The starting design is a nanobody directed against a bacterial MqsR family toxin from a type II toxin-antitoxin system.

Target: MGATYDLGLIKSLVAQNRYLITKSAMQTALEIGFDDVDIIECIVEELAESHFYKTMPAIMAKAVGLWQDVYRIYFRSQHVYLKLQINAQTKAVIISFKEDTSLH

Starting design: DVQLVESGGGVVQPGGSLRLSCVASGYTGDFLYMGWYRQAPGKEREKVAHIFKSGSIYYADSAKGRFTISRDESKNTVYLQMNSLRPEDTAAYYCRALSIDLVKFYWGQGTLVTVSS

Backbone model:
Amino acid sequence: MGATYDLGLIKSLVAQNRYLITKSAMQTALEIGFDDVDIIECIVEELAESHFYKTMPAIMAKAVGLWQDVYRIYFRSQHVYLKLQINAQTKAVIISFKEDTSLH
Amino acid sequence: DVQLVESGGGVVQPGGSLRLSCVASGYTGDFLYMGWYRQAPGKEREKVAHIFKSGSIYYADSAKGRFTISRDESKNTVYLQMNSLRPEDTAAYYCRALSIDLVKFYWGQGTLVTVSS
């Protein structure tokens, strides 16, 4: 059971400035010491298919049936929970970038 | 291979100015992001400023009002104009860039800035 979205495409979209970071993802990233460029670096340089954890439906989204891919990665001494999708405008969306508290 | 080479570092007195340059070679495409970081002895590397291809600019609190980041029209060079320099600005300064076509971040080798009397 693999990711809904091709990770290579996600990385390419990010590098082409075709991405959005949600306000909540930006806020939680900042809380653990990461800015927008750190999020971009994590995705482009460090994220690999081996970090894929699961695909889940967008619970708070207006459209039922949208899928979001969850990755878990150790990045700069932090356990990070990262949630991604590609939207209808073909932009990569960083839905979550936060401390992965499931690793205790 | 993409290489970032910094220049313009040196020794200056407090209140002085320096202009850092970073030239990218080995790559003819564009960069989404170019930025400056610094690392003082015994401290972690920290962001100083960055500029996106869109023209969006960020400055760290320590740099605001004193430093100016810019890119040249050729897209392969980023500058950091540093004014009103203080002893706490003493550090190795590193250039950083994200290539659009190669989808990879690069670091320069660094240029040393020393602010002392």
């Amino acid at each position: 059971m693999g990711a809904t979205y091709d990770l290579g495409l996600i990385k390419s979209l990010v590098a082409q400035n075709r991405y959005l970071i949600t306000k909540s993802a930006m806020q939680t990233a900042l809380e653990i010491g990461f800015d927008d460029v750190d999020i971009i670096e994590c995705i482009v340089e460090e994220l690999a298919e081996s970090h894929f954890y699961k695909t889940m439906p967008a619970i708070m989204a207006k459209a039922v049936g949208l899928w979001q891919d969850v990755y878990r990665i150790y990045f700069r001494s932090q356990h990070v929970y990262l949630k991604l999708q590609i939207n209808a405008q073909t932009k990569a969306v960083i839905i979550s970038f936060k401390e992965d508290t499931s690793l205790h | 291979d993409v290489q970032l080479v910094e220049s313009g570092g040196g020794v200056v007195q407090p209140g002085g100015s320096l202009r850092l340059s970073c030239v990218a070679s080995g790559y003819t495409g564009d960069f989404l992001y170019m930025g400056w970081y610094r690392q003082a002895p015994g401290k972690e590397r920290e962001k100083v400023a960055h500029i996106f291809k869109s023209g969006s600019i960020y400055y760290a609190d320590s740099a605001k009002g004193r430093f100016t980041i810019s890119r040249d029209e050729s897209k392969n060079t980023v500058y950091l104009q540093m004014n009103s320099l203080r002893p706490e600005d003493t550090a190795a300064y590193y250039c950083r860039a994200l290539s659009i076509d190669l989808v990879k971040f690069y670091w320069g080798q660094g240029t040393l800035v020393t602010v002392s009397s």

All structures and outcomes here are computed, and none is measured. Residues are numbered sequentially along each chain, without an antibody numbering scheme.

The nanobody lies across two target helices. From CDR1 and CDR3, L32, I100 and V103 cover the stretch from target K11 to N17. Binder Y33, H50, F52 and F105 gather around target V37 and I40 on the other helix, and the F105 backbone hydrogen-bonds to target E45. Binder K47 and R96 form salt bridges with target D35 and E41, respectively. Each variant is made from, and compared with, the best design so far, called the parent.

## Variant 1: L32N

L32N in CDR1 leaves predicted affinity about the same. Leucine contacts target A15 and N17, whereas the polar asparagine keeps only N17, at no evident cost. The starting design remains the parent.

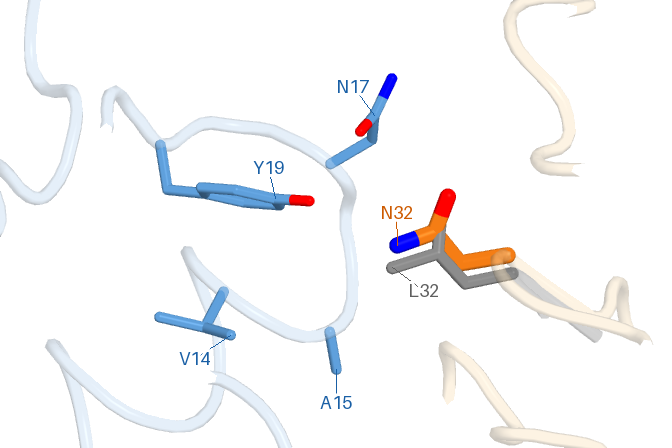
L32N near target A15 and N17, with the old side chain gray, the new one orange and target residues blue. In every panel, a dashed line is a polar contact in that particular model; the discussion ignores those that don't recur across predictions.

## Variant 2: R96S

With R96S in CDR3, the nanobody is predicted to bind more weakly. Arginine pairs with target E41, although it also lies near the like charge of target R76. Serine has neither its reach nor its charge, and the variant cannot be placed reliably on the target.

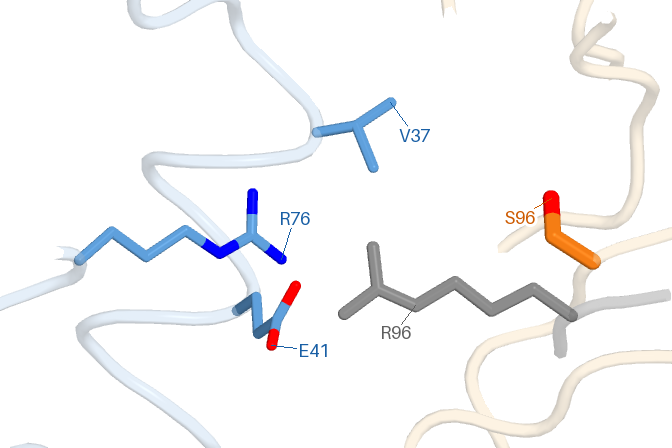
R96S with target V37, E41 and R76.

## Variant 3: R96L

R96L also gives a poorer predicted binder, again with an uncertain pose. Leucine offers more bulk than serine but no charge, which suggests that the salt bridge to target E41 is what matters. The parent keeps R96.

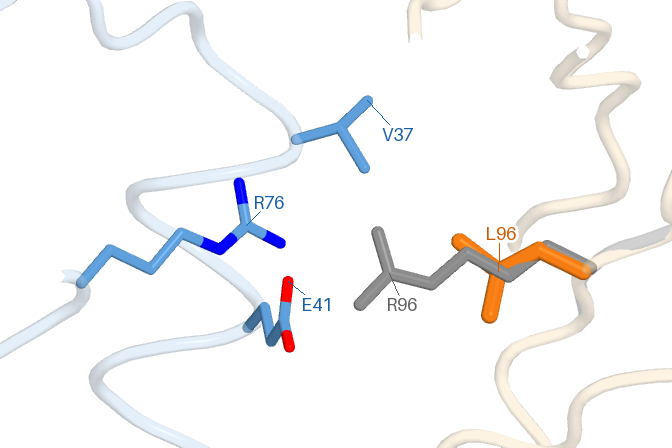
R96L laid onto the parent's pose, beside target V37, E41 and R76.

## Variant 4: S99R

The predicted effect of S99R in CDR3 is negative. Serine only grazes target A15, yet arginine leaves the complex without a well-defined arrangement. A long, charged side chain may disturb the loop, though the contacts do not establish this.

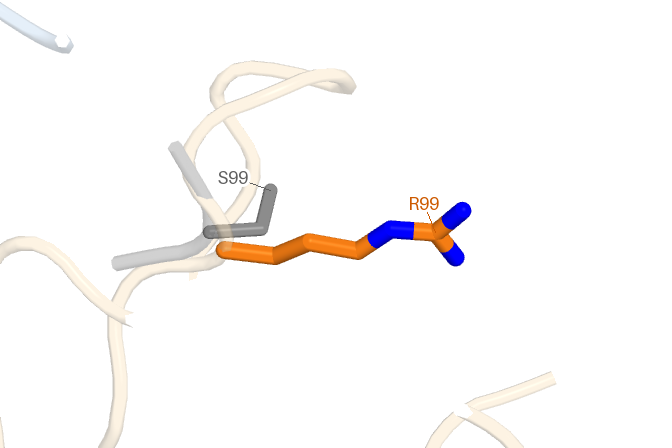
S99R, with no target residue near enough to be drawn.

## Variant 5: Y58K

Predicted affinity increases with Y58K in CDR2. Tyrosine has no steady target partner, while lysine just reaches target D35. Elsewhere, binder Y37 gains a hydrogen bond to target E41, and binder K47 a salt bridge to target D38. Added positive charge plausibly suits this acidic patch. The variant becomes the parent.

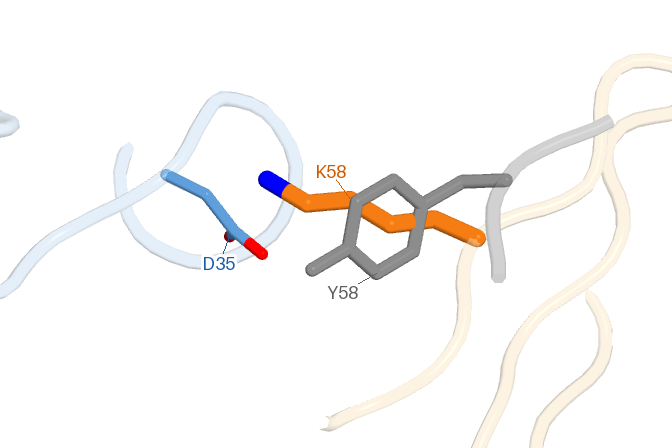
Y58K beside target D35.

## Variant 6: S54D

The CDR2 variant S54D is expected to be a stronger binder and is carried forward. Neither serine nor aspartate holds a target contact, so there is no direct explanation. The changes lie elsewhere: binder Y33 shifts from target V37 to I40, and binder K47 settles against target V37.

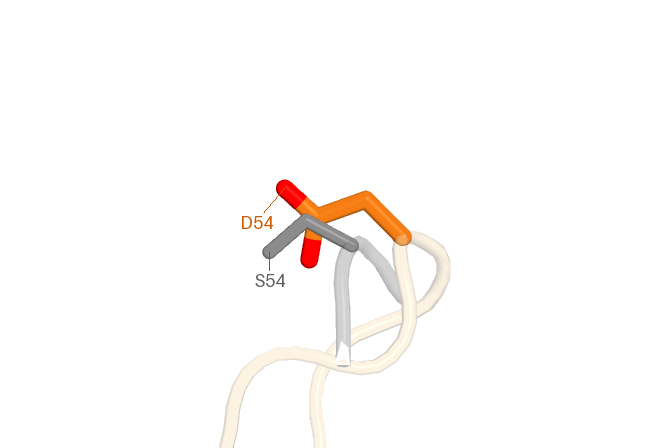
S54D, with no target residue close enough to show.

## Variant 7: I100V

I100V in CDR3 makes essentially no difference to predicted binding and is not adopted. Valine is a carbon smaller but still rests against target A15 and Q16, so that carbon seems dispensable. Binder L32 also picks up a contact with target I40.

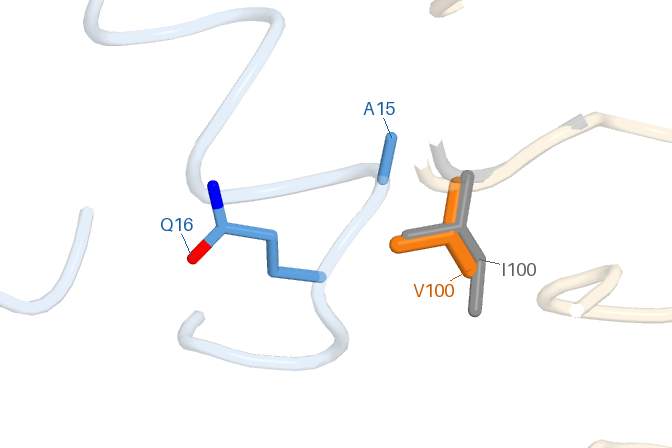
I100V with target A15 and Q16.

## Variant 8: L32N, I100V, D101E

Combining L32N, I100V and D101E yields a better predicted binder, and all three enter the parent. Binder N32 replaces leucine's packing against target A15 with a hydrogen bond to its backbone, and still contacts target N17. Binder V100 keeps target Q16 but loses A15, and position 101 has no steady contact before or after.

Elsewhere, binder D54 gains a hydrogen bond to target N17, and binder F105 a contact with target I40. Binder Y33 returns to target V37, giving up I40 and a hydrogen bond to E41, while binder K47 leaves target V37. The new hydrogen bonds may explain the gain, but no single mutation can be credited: two were neutral alone in earlier parents, and D101E is not tested separately.

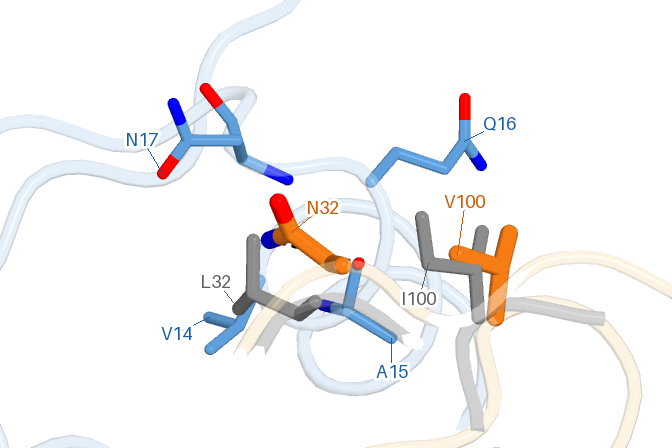
L32N and I100V with target V14, A15, Q16 and N17.

## Variant 9: N32Q, F52M, D54G

Predicted affinity decreases sharply with N32Q, F52M and D54G. The longer glutamine hydrogen-bonds to target N17 instead of the A15 backbone. Methionine only brushes target Y19 and I40, whereas phenylalanine lay against I40, and glycine loses aspartate's hydrogen bond to target N17. The bond from binder Y37 to target E41 also disappears. These losses cannot be weighed separately.

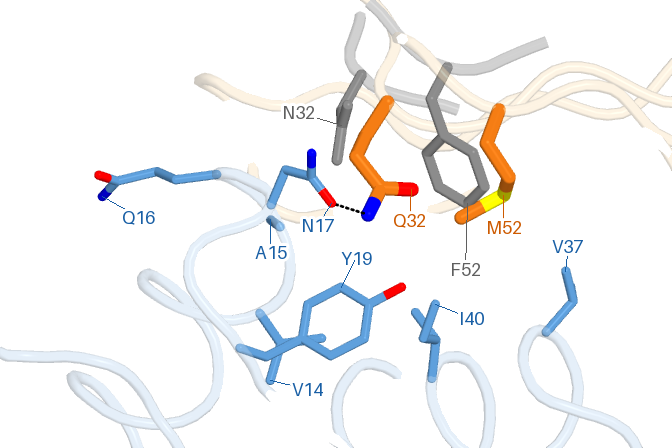
N32Q and F52M among target A15, N17, Y19 and I40.

## Variant 10: F52S

F52S alone is expected to be a weaker binder. The aromatic ring covers target I40, while serine makes only a glancing contact with target N17. Binder Y33 gains contact with target I40 and a hydrogen bond to Y19, but binder N32 and V103 lose packing against target N17 and A15, respectively. The rearrangement apparently cannot make up for the ring.

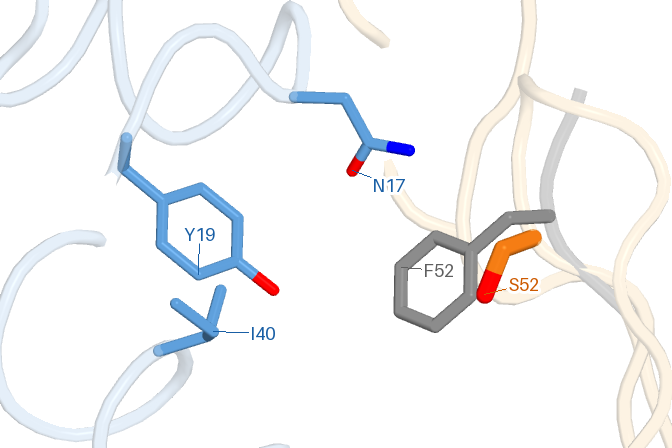
F52S with target N17, Y19 and I40.

## Variant 11: L98I

L98I in CDR3 has a strongly negative predicted effect. Leucine sits against target A15, but with isoleucine the nanobody takes a different pose, placing this residue by target M26, L30 and D35. The side chains are isomers, so shape is the likely cause: branching next to the backbone may not fit the parent's arrangement.

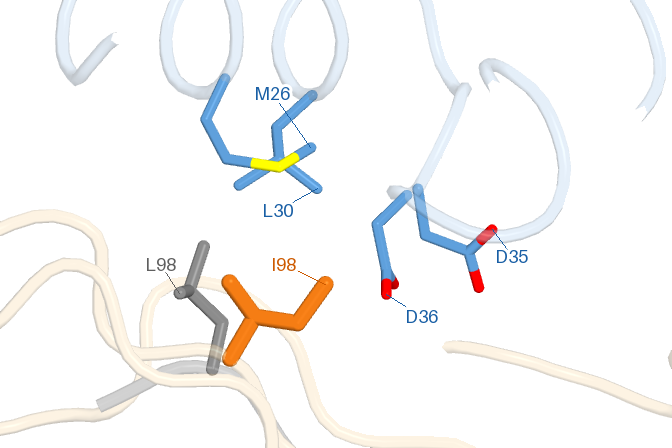
L98I with target M26, L30 and D35, the parent laid onto the new pose.

## Variant 12: N32L, L98G, V100F

The variant carrying N32L, L98G and V100F is predicted to bind far more weakly, and no dependable pose emerges. Leucine cannot make asparagine's hydrogen bond to the target A15 backbone, and glycine removes another side chain that meets A15. Phenylalanine adds bulk where valine touched target Q16. Any of these could contribute.

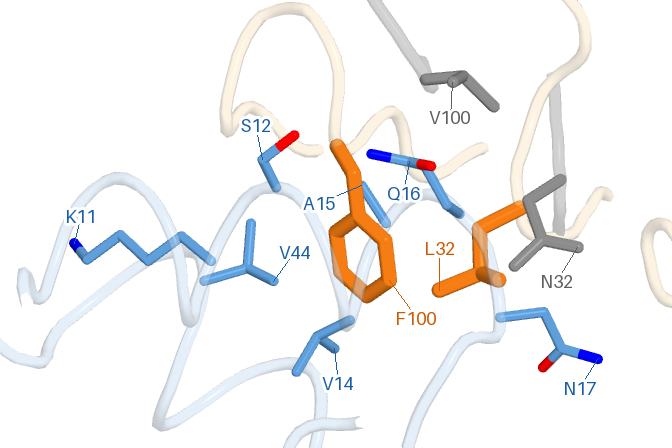
N32L and V100F laid onto the parent's pose, near target S12, A15, Q16 and N17.

## Variant 13: D54F

D54F makes a much poorer predicted binder. Aspartate hydrogen-bonds to target N17, whereas phenylalanine finds no lasting partner. The loss of that bond, perhaps together with an exposed hydrophobic ring, is a reasonable explanation.

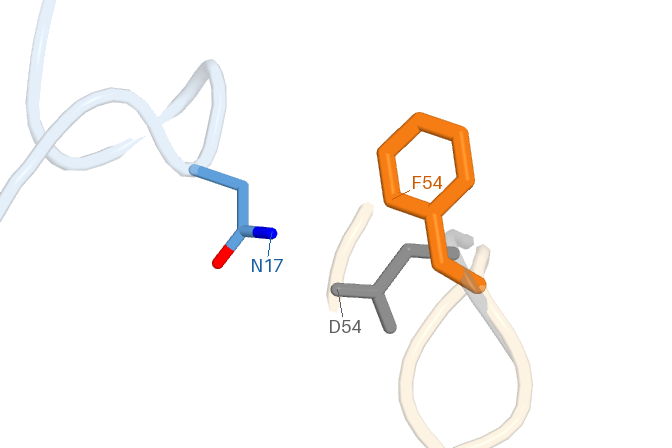
D54F near target N17.

## Variant 14: D54R, R96K, L98T

Together, D54R, R96K and L98T greatly decrease predicted affinity. The pose changes, and arginine lacks aspartate's bond to target N17. Lysine pairs with target D35 and D36 rather than E41, while threonine skims target M26 and L30 instead of meeting A15. Salt bridges in a new location evidently do not compensate, although no one mutation can be blamed.

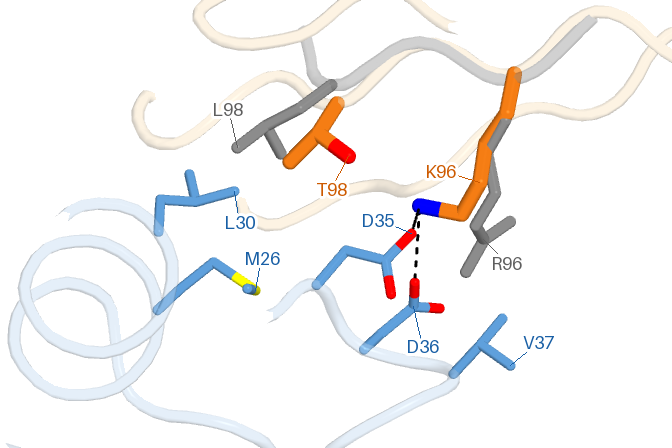
R96K and L98T with target M26, L30, D35 and D36, the parent laid onto the new pose.

## Variant 15: N32W

With N32W, the design is expected to be a far weaker binder. Tryptophan lies against target N17 and Y19 but loses the hydrogen bond to the A15 backbone. Bonds from binder D54 to target N17 and from the binder F105 backbone to target E45 also vanish, suggesting that the large ring unsettles the wider interface.

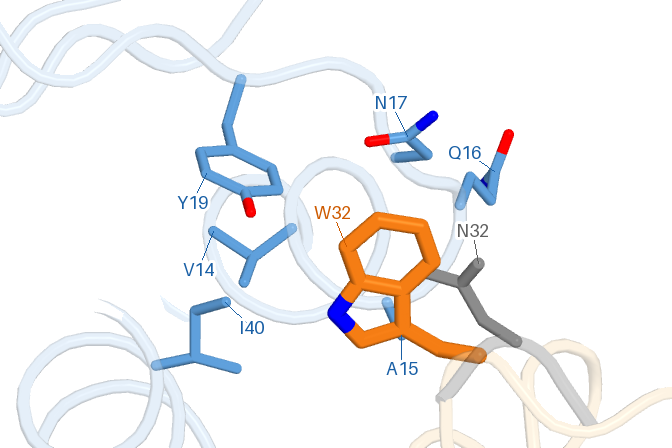
N32W with target A15, N17 and Y19.

## Variant 16: F52N, K104N, F105N

The predicted effect of F52N, K104N and F105N is strongly negative. In the parent, F52 contacts target I40, K104 lightly touches target V44 and E45, and F105 spreads over target I40, E41, V44 and E45. The variant has no reliable placement, plausibly because small polar amides cannot replace the aromatic surfaces.

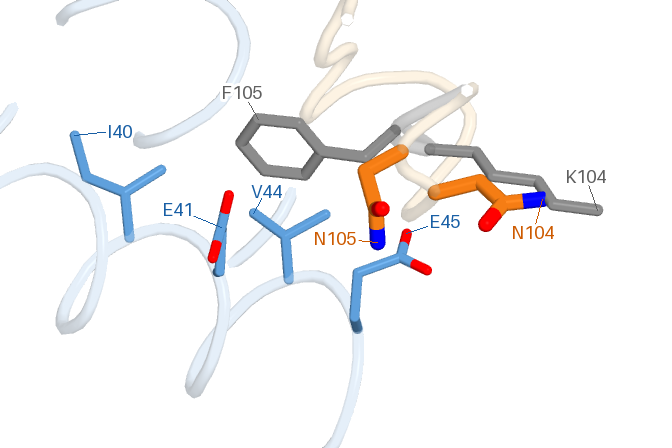
F105N and K104N laid onto the parent's pose, by target I40, E41, V44 and E45.

## Variant 17: R96V

R96V is predicted to bind much more weakly. Valine cannot form the salt bridge to target E41 and, like serine and leucine, leaves the pose uncertain. All three results point to a need for a long, positive side chain here. Variant 8 is still the parent.

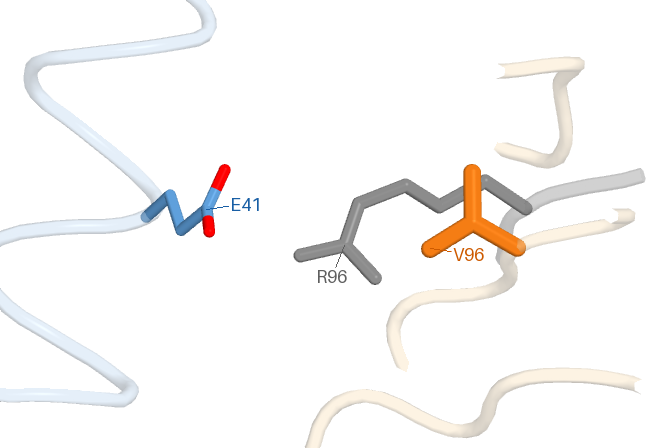
R96V beside target E41.

## Variant 18: Y33L

With Y33L in CDR1, the nanobody is predicted to bind more tightly, and it becomes the parent. Tyrosine contacts target V37, while leucine reaches both V37 and I40. A compact aliphatic side chain may fit this hydrophobic pair better.

Binder N32 trades packing against target N17 for a hydrogen bond, and binder K47 and K53 gain contacts with target V37 and Q16, respectively. Meanwhile, binder F52 loses target I40, and binder V103 loses target A15.

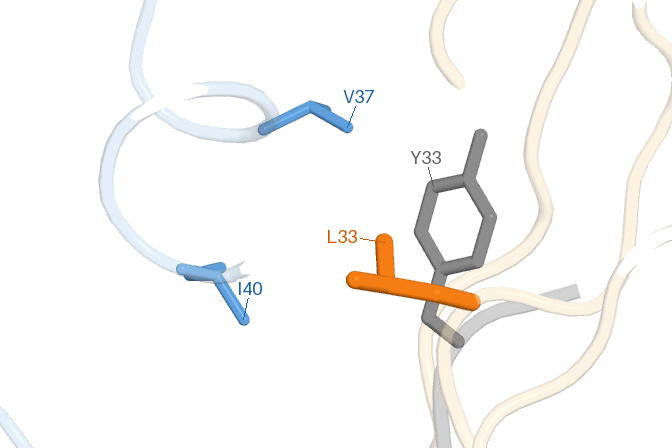
Y33L with target V37 and I40.

## Variant 19: F105Y

Predicted affinity decreases steeply with F105Y, so the parent stands. Phenylalanine lies along target E41, V44 and E45, while the tyrosine variant finds no convincing pose. The only addition is a hydroxyl group, which may lack room or a hydrogen-bonding partner.

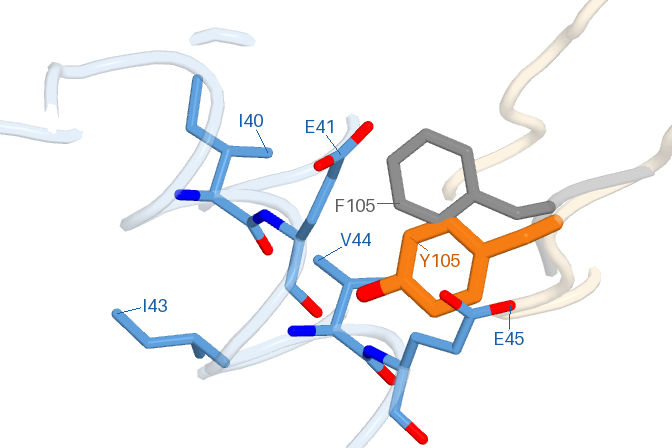
F105Y laid onto the parent's pose, near target I40, E41, I43, V44 and E45.

## What the target favors

The best design is variant 18, which carries L32N, Y33L, S54D, Y58K, I100V and D101E. It is a far better predicted binder than the starting design.

Final design: DVQLVESGGGVVQPGGSLRLSCVASGYTGDFNLMGWYRQAPGKEREKVAHIFKDGSIKYADSAKGRFTISRDESKNTVYLQMNSLRPEDTAAYYCRALSVELVKFYWGQGTLVTVSS

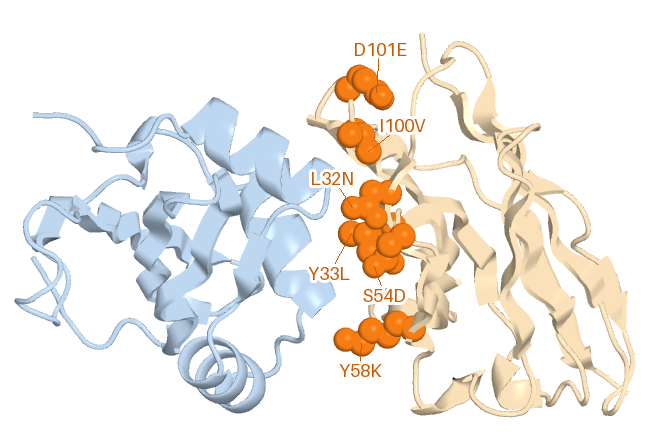
The final complex, with the target pale blue, the binder pale orange and side chains that differ from the start as orange spheres.

The predictions favor positive side chains facing the target's acidic surface. In the final model, binder R96 pairs with target E41 and E45, binder K47 with target D35 and D38, and binder K58 with target D35 and D36. Binder Y37 adds a hydrogen bond to target E41.

Beside these charges, they favor hydrophobic residues of particular shapes: leucine at binder position 33 over target V37 and I40, leucine at 98 against target A15, and phenylalanine at 105 along target E41, V44 and E45. Binder position 100 accepts valine or isoleucine, and phenylalanine outperforms serine at 52, at least alongside binder Y33. Near target A15 and N17, the short polar binder residues N32 and D54 do well together.

The changes to avoid, on these predictions, are uncharged replacements for binder R96, bulky aromatics at 32 or 54, and arginine at 99. Even conservative mutations need care at binder positions 98 and 105, where moving a methyl group or adding a hydroxyl greatly weakens predicted binding.